# Substitutions in a minibinder against bacterial acylphosphatase

The target was a bacterial acylphosphatase.

Target sequence: METRCYTVTGRVQGVGFRFTARQTARKLEIKGWVRNNPDGSVTVLAHAERHALDALESFLQRGPYGARVDGVDVEIVENTDVGEEFHVRH

Starting binder sequence: DIEEFKDDTEDFLEGAEYKIKEIYKAVKNGSDESVLFKILSPFLTYIKDFKESLQDYAKKAFA

Predicted structure:
Amino acid sequence: METRCYTVTGRVQGVGFRFTARQTARKLEIKGWVRNNPDGSVTVLAHAERHALDALESFLQRGPYGARVDGVDVEIVENTDVGEEFHVRH
Amino acid sequence: DIEEFKDDTEDFLEGAEYKIKEIYKAVKNGSDESVLFKILSPFLTYIKDFKESLQDYAKKAFA
């Protein structure tokens, strides 16, 4: 289990990105959250087994239909207090 | 809980509006059937995911 913090840039707000990311994370049993940033990017904090995180990362690089993902920045983080679910954060 | 469902609904609706406008543009531009199916199939999945979110909320509310 590890925790990754993704920063996704592009046309990724207003296109159903947060909703689709949350449904994807729930299906993969990933804990964490997703948030729209003021600069137009999206932050995804995810805690799970590595294979689940790799699957989420592949989704983030593609984006849901209608999104244009210009970049996915990843940082491995430690001692992150994630809850027991994956939710939208504001 | 209800707050998470509200967030899901708001995010869903915002994305749905965007996606419906994209479908309309494709139809208006005379896209062929294979292009239209590539757009419609992901939209149907998007709708299905919201239906599942609604069902999950209902289960929690009555559990």

All structures and outcomes here were computed rather than measured, so real binding may differ.

## 1. Asp49Met

With Asp49Met, the complex was predicted to be more stable. In the binder's second helix, Asp49 had formed a salt bridge with target Lys27 while lying against Phe19 and Gln23. Methionine rested on target Phe19 and Thr20, and binder Glu52 took over the bridge. A greasy side chain probably suited the aromatic ring better than a carboxylate did. This variant became the baseline.

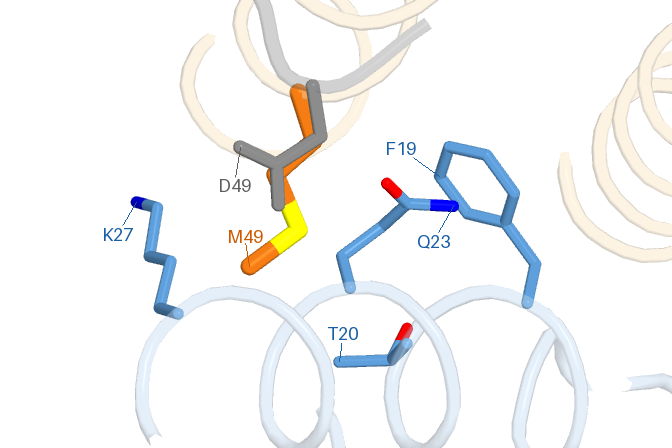
Asp49Met by target Phe19, Thr20, Gln23 and Lys27, with the old side chain gray, the new one orange and target residues blue. Each close-up shows one of several predicted models, with close polar atoms joined by dashes; the text follows the consensus of the predictions, so the two can differ.

## 2. Asp11Glu, Glu14Gly and Gly15Ser

This first-helix variant performed far worse than the baseline in the prediction. Glu11 kept the salt bridge to target Arg18 and added hydrogen bonds to the backbone of Gly16 through Arg18. Gly14 lost its predecessor's bridge to that arginine, and Ser15 pressed against target Val15. Crowding or a loosened helix could have outweighed the new bonds, but no single substitution could be blamed.

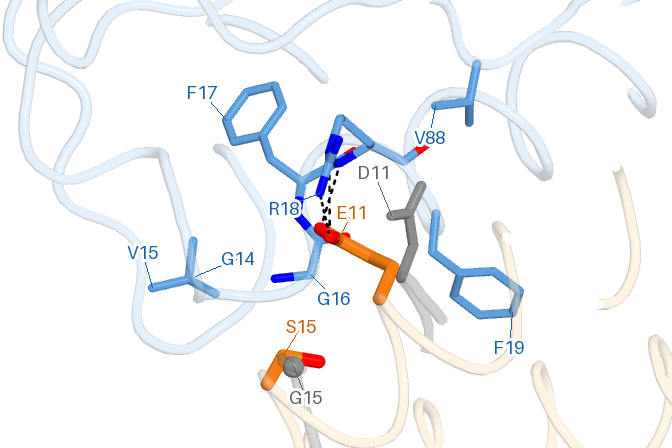
Asp11Glu and Gly15Ser beside target Gly14 through Phe19 and Val88.

## 3. Asp7Asn and Pro42Met

Introducing Asp7Asn and Pro42Met left predicted binding about the same, so neither was kept. Binder Asp7 had touched target Val88 and hydrogen-bonded to His90, whereas asparagine only grazed the histidine. Met42 lay against target Tyr65, as proline had. Either both changes mattered little or they offset each other.

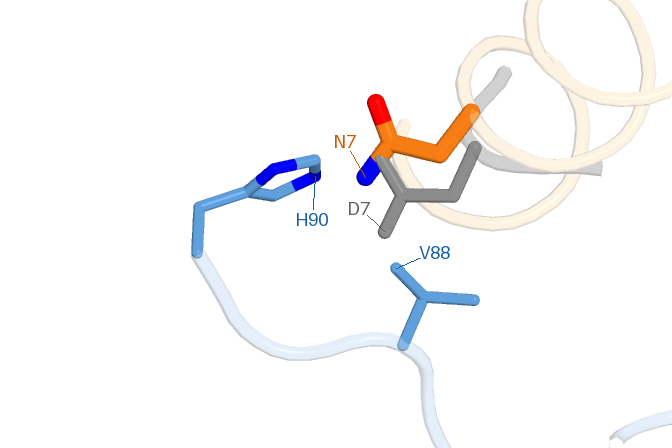
Asp7Asn near target Val88 and His90.

## 4. Asp11Leu

For Asp11Leu, the computed binding verdict was neutral. Leucine gave up the salt bridge to target Arg18, stayed against Arg18 and Phe19, and reached Val88. The extra nonpolar contact may have paid for the lost charge pair. The baseline kept Asp11.

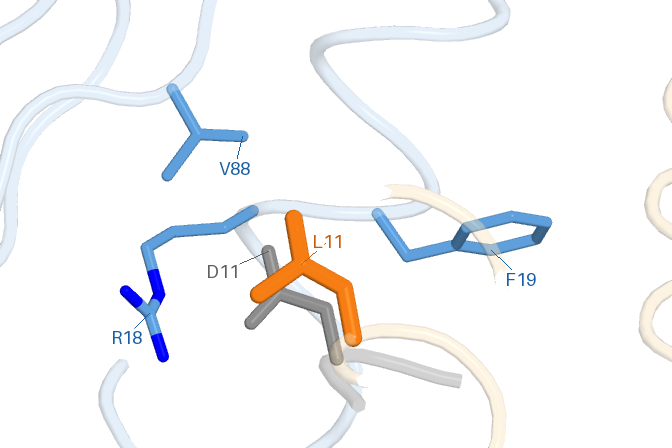
Asp11Leu among target Arg18, Phe19 and Val88.

## 5. Phe50Asn

Phe50Asn was predicted to make the binder far less potent. Phe50, in the second helix, had rested against target Phe19, and with asparagine the binder could not be reliably placed on the target. A small polar amide was presumably a poor replacement for the ring, which may also have supported the binder's own fold.

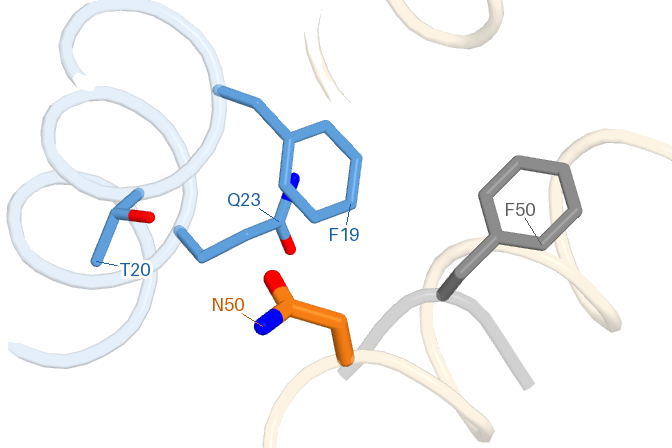
Phe50Asn with target Phe19, Thr20 and Gln23.

## 6. Glu14Gln, Lys38Trp and Glu52Asp

Together, these substitutions reduced modelled target engagement. Neutral Gln14 lost the salt bridge to target Arg18, and the shorter Asp52 no longer reached target Lys27. Trp38 made no lasting contact where lysine had brushed target Tyr65. The lost charge pairs were a plausible cause, though their effects were not separated.

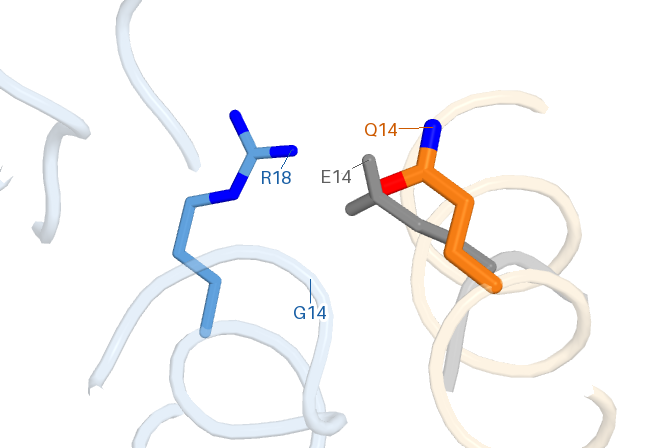
Glu14Gln near target Gly14 and Arg18.

## 7. Glu4Asp, Asp11Ala and Met49Leu

With these three substitutions, the complex was expected to be about as stable as before. Asp4 lost the salt bridge to target Arg22 and remained near the like-charged Glu85. Ala11 traded the bridge to target Arg18 for contact with Val88, while Leu49 kept a nonpolar group on target Phe19. New links from binder Glu10 to target His90 and binder Lys60 to target Glu85 may have compensated. None was retained.

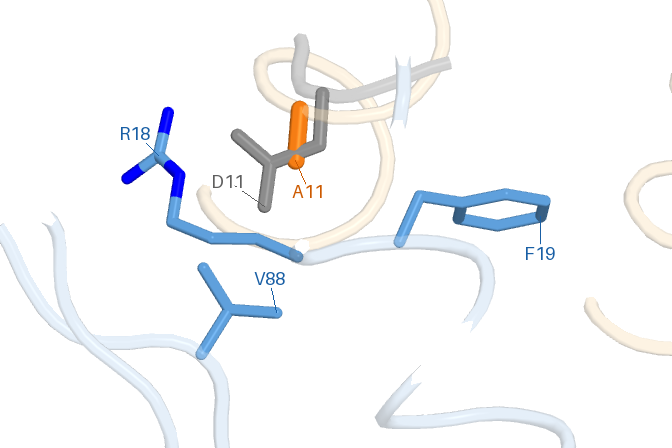
Asp11Ala with target Arg18, Phe19 and Val88.

## 8. Glu4Gly and Pro42Ser

This variant outperformed the baseline in the model and replaced it. Near the binder's N-terminus, Glu4 had bonded to target Arg22 and His87 but sat close to the negative Glu85. Glycine removed that like-charge pairing and hydrogen-bonded to Arg22 through its backbone. Ser42 preserved the contact with target Tyr65. Less repulsion, a more regular second helix without proline, or both could explain the gain.

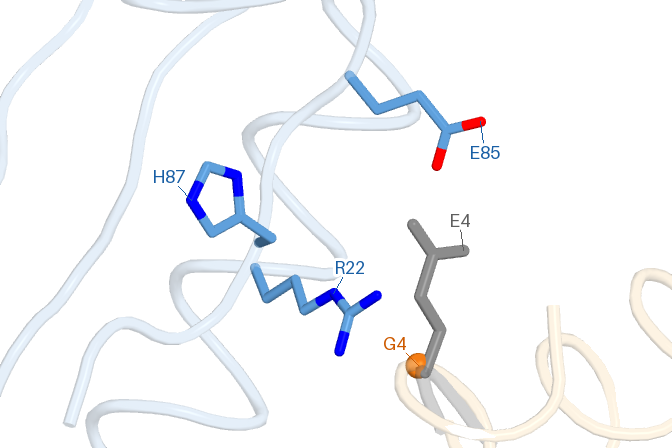
Glu4Gly near target Arg22, Glu85 and His87.

## 9. Tyr46Phe

Introducing Tyr46Phe lowered predicted binding. Both rings lay against target Gly16 and Phe19 from the second helix, but binder Lys19 lost its hydrogen bond to the backbone of target Val15. The hydroxyl may have helped position this region, although the direct contacts did not explain its value.

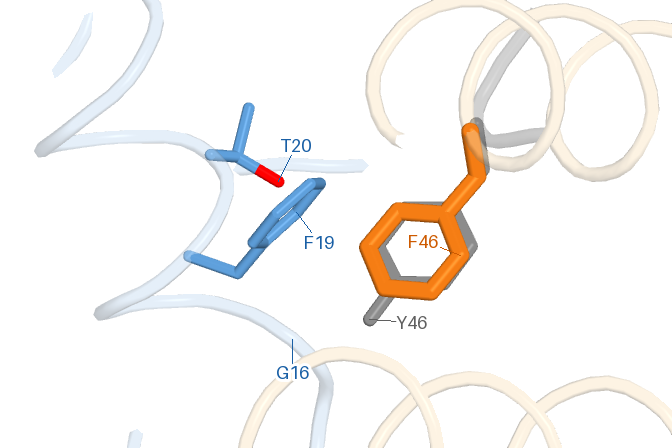
Tyr46Phe beside target Gly16, Phe19 and Thr20.

## 10. Lys38Tyr

The predicted verdict on Lys38Tyr was neutral, and lysine stayed. Binder Lys38 had no persistent target contact in this baseline, whereas tyrosine leaned against target Tyr65. An added aromatic contact, probably at the rim of the interface, seemed to count for little.

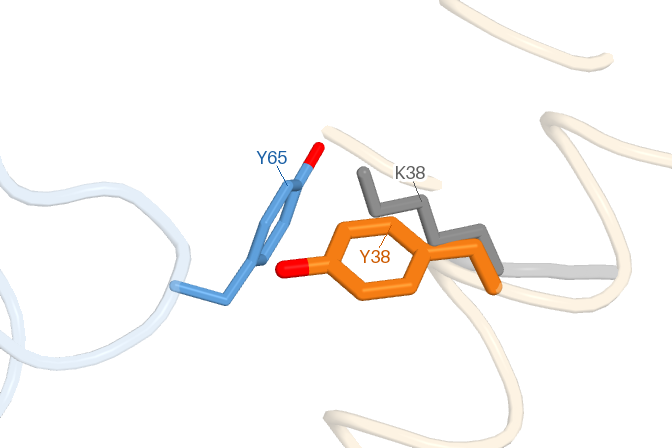
Lys38Tyr next to target Tyr65.

## 11. Asp8Ser, Glu14Trp and Lys60Arg

These substitutions made the binder more potent in the prediction, and all three were carried forward. Asp8 had touched target Phe19, formed salt bridges with Arg22 and Arg26, and hydrogen-bonded to Gln23. Serine merely rested against Arg22, but binder Asp11 gained hydrogen bonds to the backbone of target Arg18 and Phe19, suggesting that the first helix had seated differently.

Trp14 lay against target Gly14, as glutamate had. Arg60 turned lysine's faint contact with target Glu85 into a salt bridge, despite approaching the positive Arg26. This variant alone could not apportion the credit.

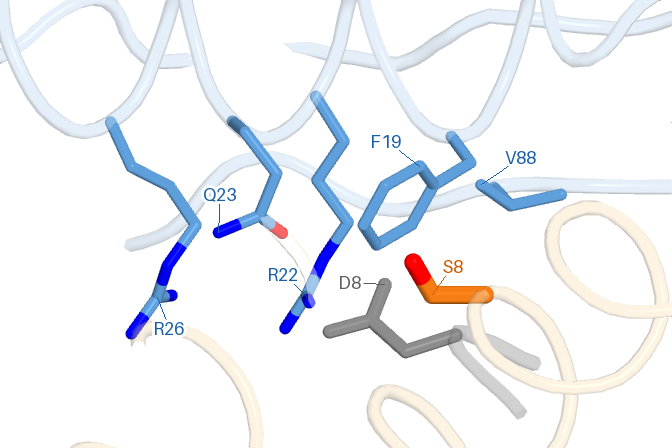
Asp8Ser with target Phe19, Arg22, Gln23, Arg26 and Val88.

## 12. Tyr18Phe

Tyr18Phe had little effect on computed target engagement and was not adopted. This first-helix ring stayed against target Val15 and Gly66 but lost its hydrogen bonds to Arg11 and the Gly66 backbone. The hydroxyl appeared dispensable, perhaps because water could satisfy the same partners.

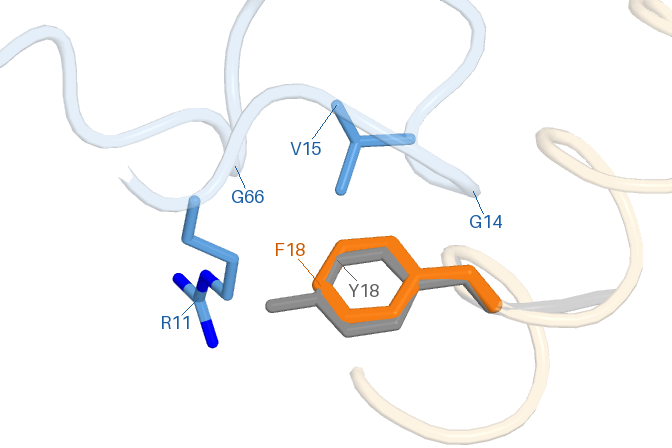
Tyr18Phe among target Arg11, Gly14, Val15 and Gly66.

## 13. Ser8Asp

With Ser8Asp, the complex was predicted to be less stable. Aspartate recovered its salt bridges to target Arg22 and Arg26 and its hydrogen bond to Gln23, yet binder Asp11 lost its bonds to the target backbone. This reversion isolated a benefit from Ser8. The smaller, neutral residue probably let Asp11 settle into a position worth more than those bridges.

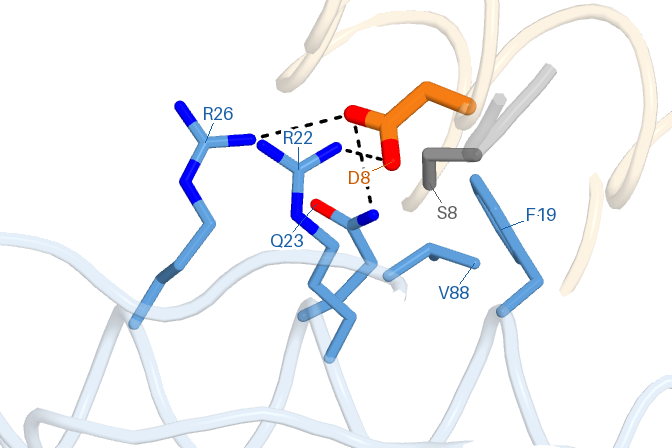
Ser8Asp near target Phe19, Arg22, Gln23, Arg26 and Val88.

## 14. Asp11Leu

Against the current baseline, Asp11Leu performed far worse in the model, which found no dependable binding arrangement. The same substitution had been neutral in variant 4, but binder Asp11 now bonded to the backbone of target Arg18 and Phe19 as well as forming its salt bridge. Leucine could do neither. With the Asp8 bridges gone too, the interface had apparently come to rely on this carboxylate.

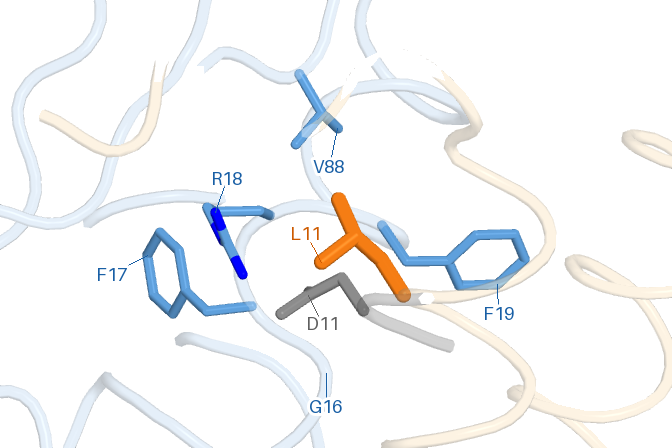
Asp11Leu laid onto the earlier design's pose, with target Gly16 through Phe19 and Val88.

## 15. Ser8Asp and Tyr18Phe

Introducing Ser8Asp with Tyr18Phe weakened predicted binding. Asp8 again paired with target Arg22 and Arg26, while binder Asp11 lost its backbone hydrogen bonds. Phe18 touched target Arg11, Val15 and Gly66 without tyrosine's polar bonds. Given variants 12 and 13, Ser8Asp was the likelier cause.

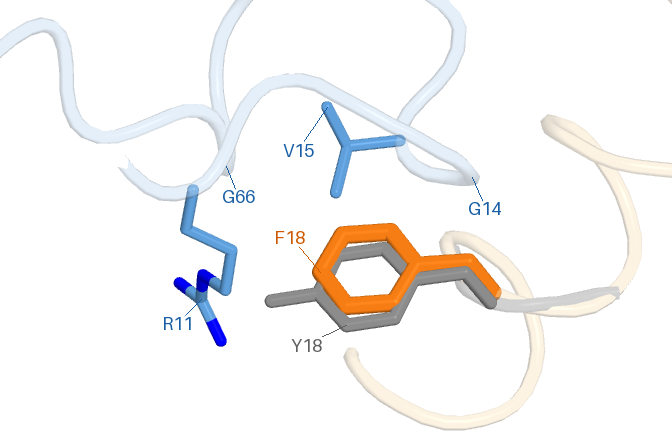
Tyr18Phe beside target Arg11, Gly14, Val15 and Gly66.

## 16. Phe50Tyr and Glu52Met

For this second-helix pair, the modelled binding verdict was strongly unfavorable. Tyr50 still met target Phe19, but Met52 lost the salt bridge to target Lys27 and found no other partner. A hydroxyl in nonpolar surroundings could have been costly, as could the missing bridge. Each idea fitted an earlier variant, and neither was isolated here.

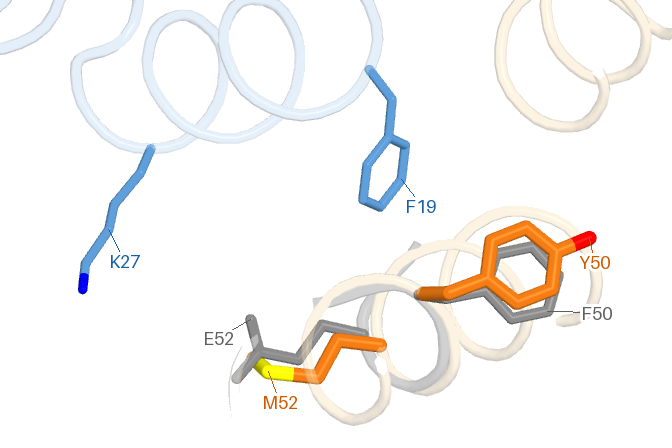
Phe50Tyr and Glu52Met with target Phe19 and Lys27.

## 17. Phe37Ala

Phe37Ala left the binder about equally potent in the prediction. Neither side chain made lasting contact with the target, although neighboring binder Lys38 slipped away from target Tyr65. This second-helix position seemed to lie outside the interface, and the baseline was unchanged.

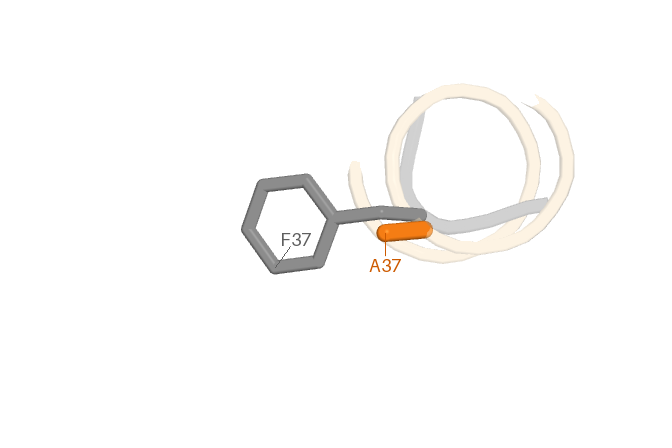
Phe37Ala, with no target residue close enough to be drawn.

## 18. Asp11Leu and Tyr18Phe

Combining Asp11Leu with Tyr18Phe sharply reduced predicted target engagement, and the complex could not be modelled reliably. The pair removed the groups that had bonded to target Arg18 and Phe19 and to Arg11 and Gly66, respectively. Asp11Leu had been similarly damaging alone and Tyr18Phe neutral, which pointed to the missing aspartate.

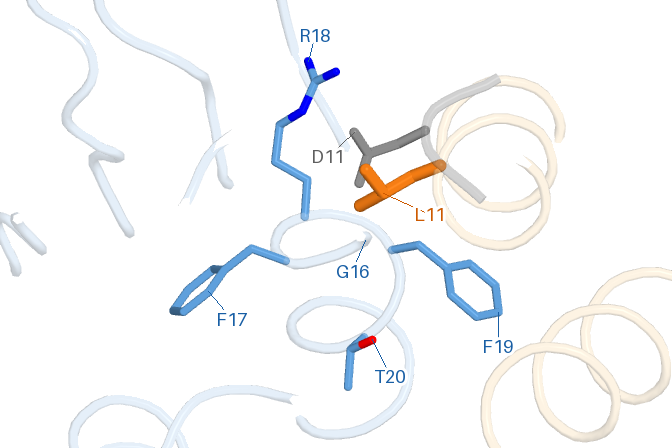
Asp11Leu superimposed on the earlier design's pose, with target Gly16 through Thr20.

## The resulting design

The best design was variant 11, carrying Glu4Gly, Asp8Ser, Glu14Trp, Pro42Ser, Asp49Met and Lys60Arg. It was predicted to bind far better than the starting binder, with a confidently modelled interface.

Final sequence: DIEGFKDSTEDFLWGAEYKIKEIYKAVKNGSDESVLFKILSSFLTYIKMFKESLQDYAKRAFA

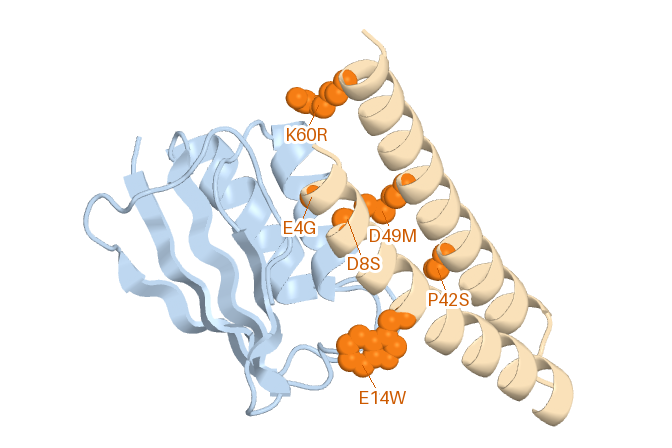
The whole final complex, with the target pale blue, the binder pale orange and side chains that differ from the start as orange spheres.

## What this target wants from a binder

The predictions favored a largely nonpolar cradle for target Phe19, made from binder Phe12, Tyr46, Met49 and Phe50. Methionine beat aspartate at position 49, tyrosine beat phenylalanine at 46, and both variants with a more polar residue at 50 fared far worse.

Beside that patch, they favored binder Asp11 bonded to target Arg18 and the adjacent backbone, together with a small, neutral serine at position 8. Glu52 opposite target Lys27 looked worth preserving, though it was never changed alone. Gly4, Trp14, Ser42 and Arg60 arrived in successful combinations without individual proof. Binder Tyr18 and Lys19 held the target loops around Val15 and Tyr65, where the Tyr18 hydroxyl was optional, and positions 37 and 38 offered little.

The main things to avoid, according to the models, were polar replacements for Phe50, aspartate at position 8, and losing Asp11 once the interface depended on it. Extra salt bridges did not guarantee better predicted binding, and a substitution tolerated in one baseline could be severely damaging in a later one.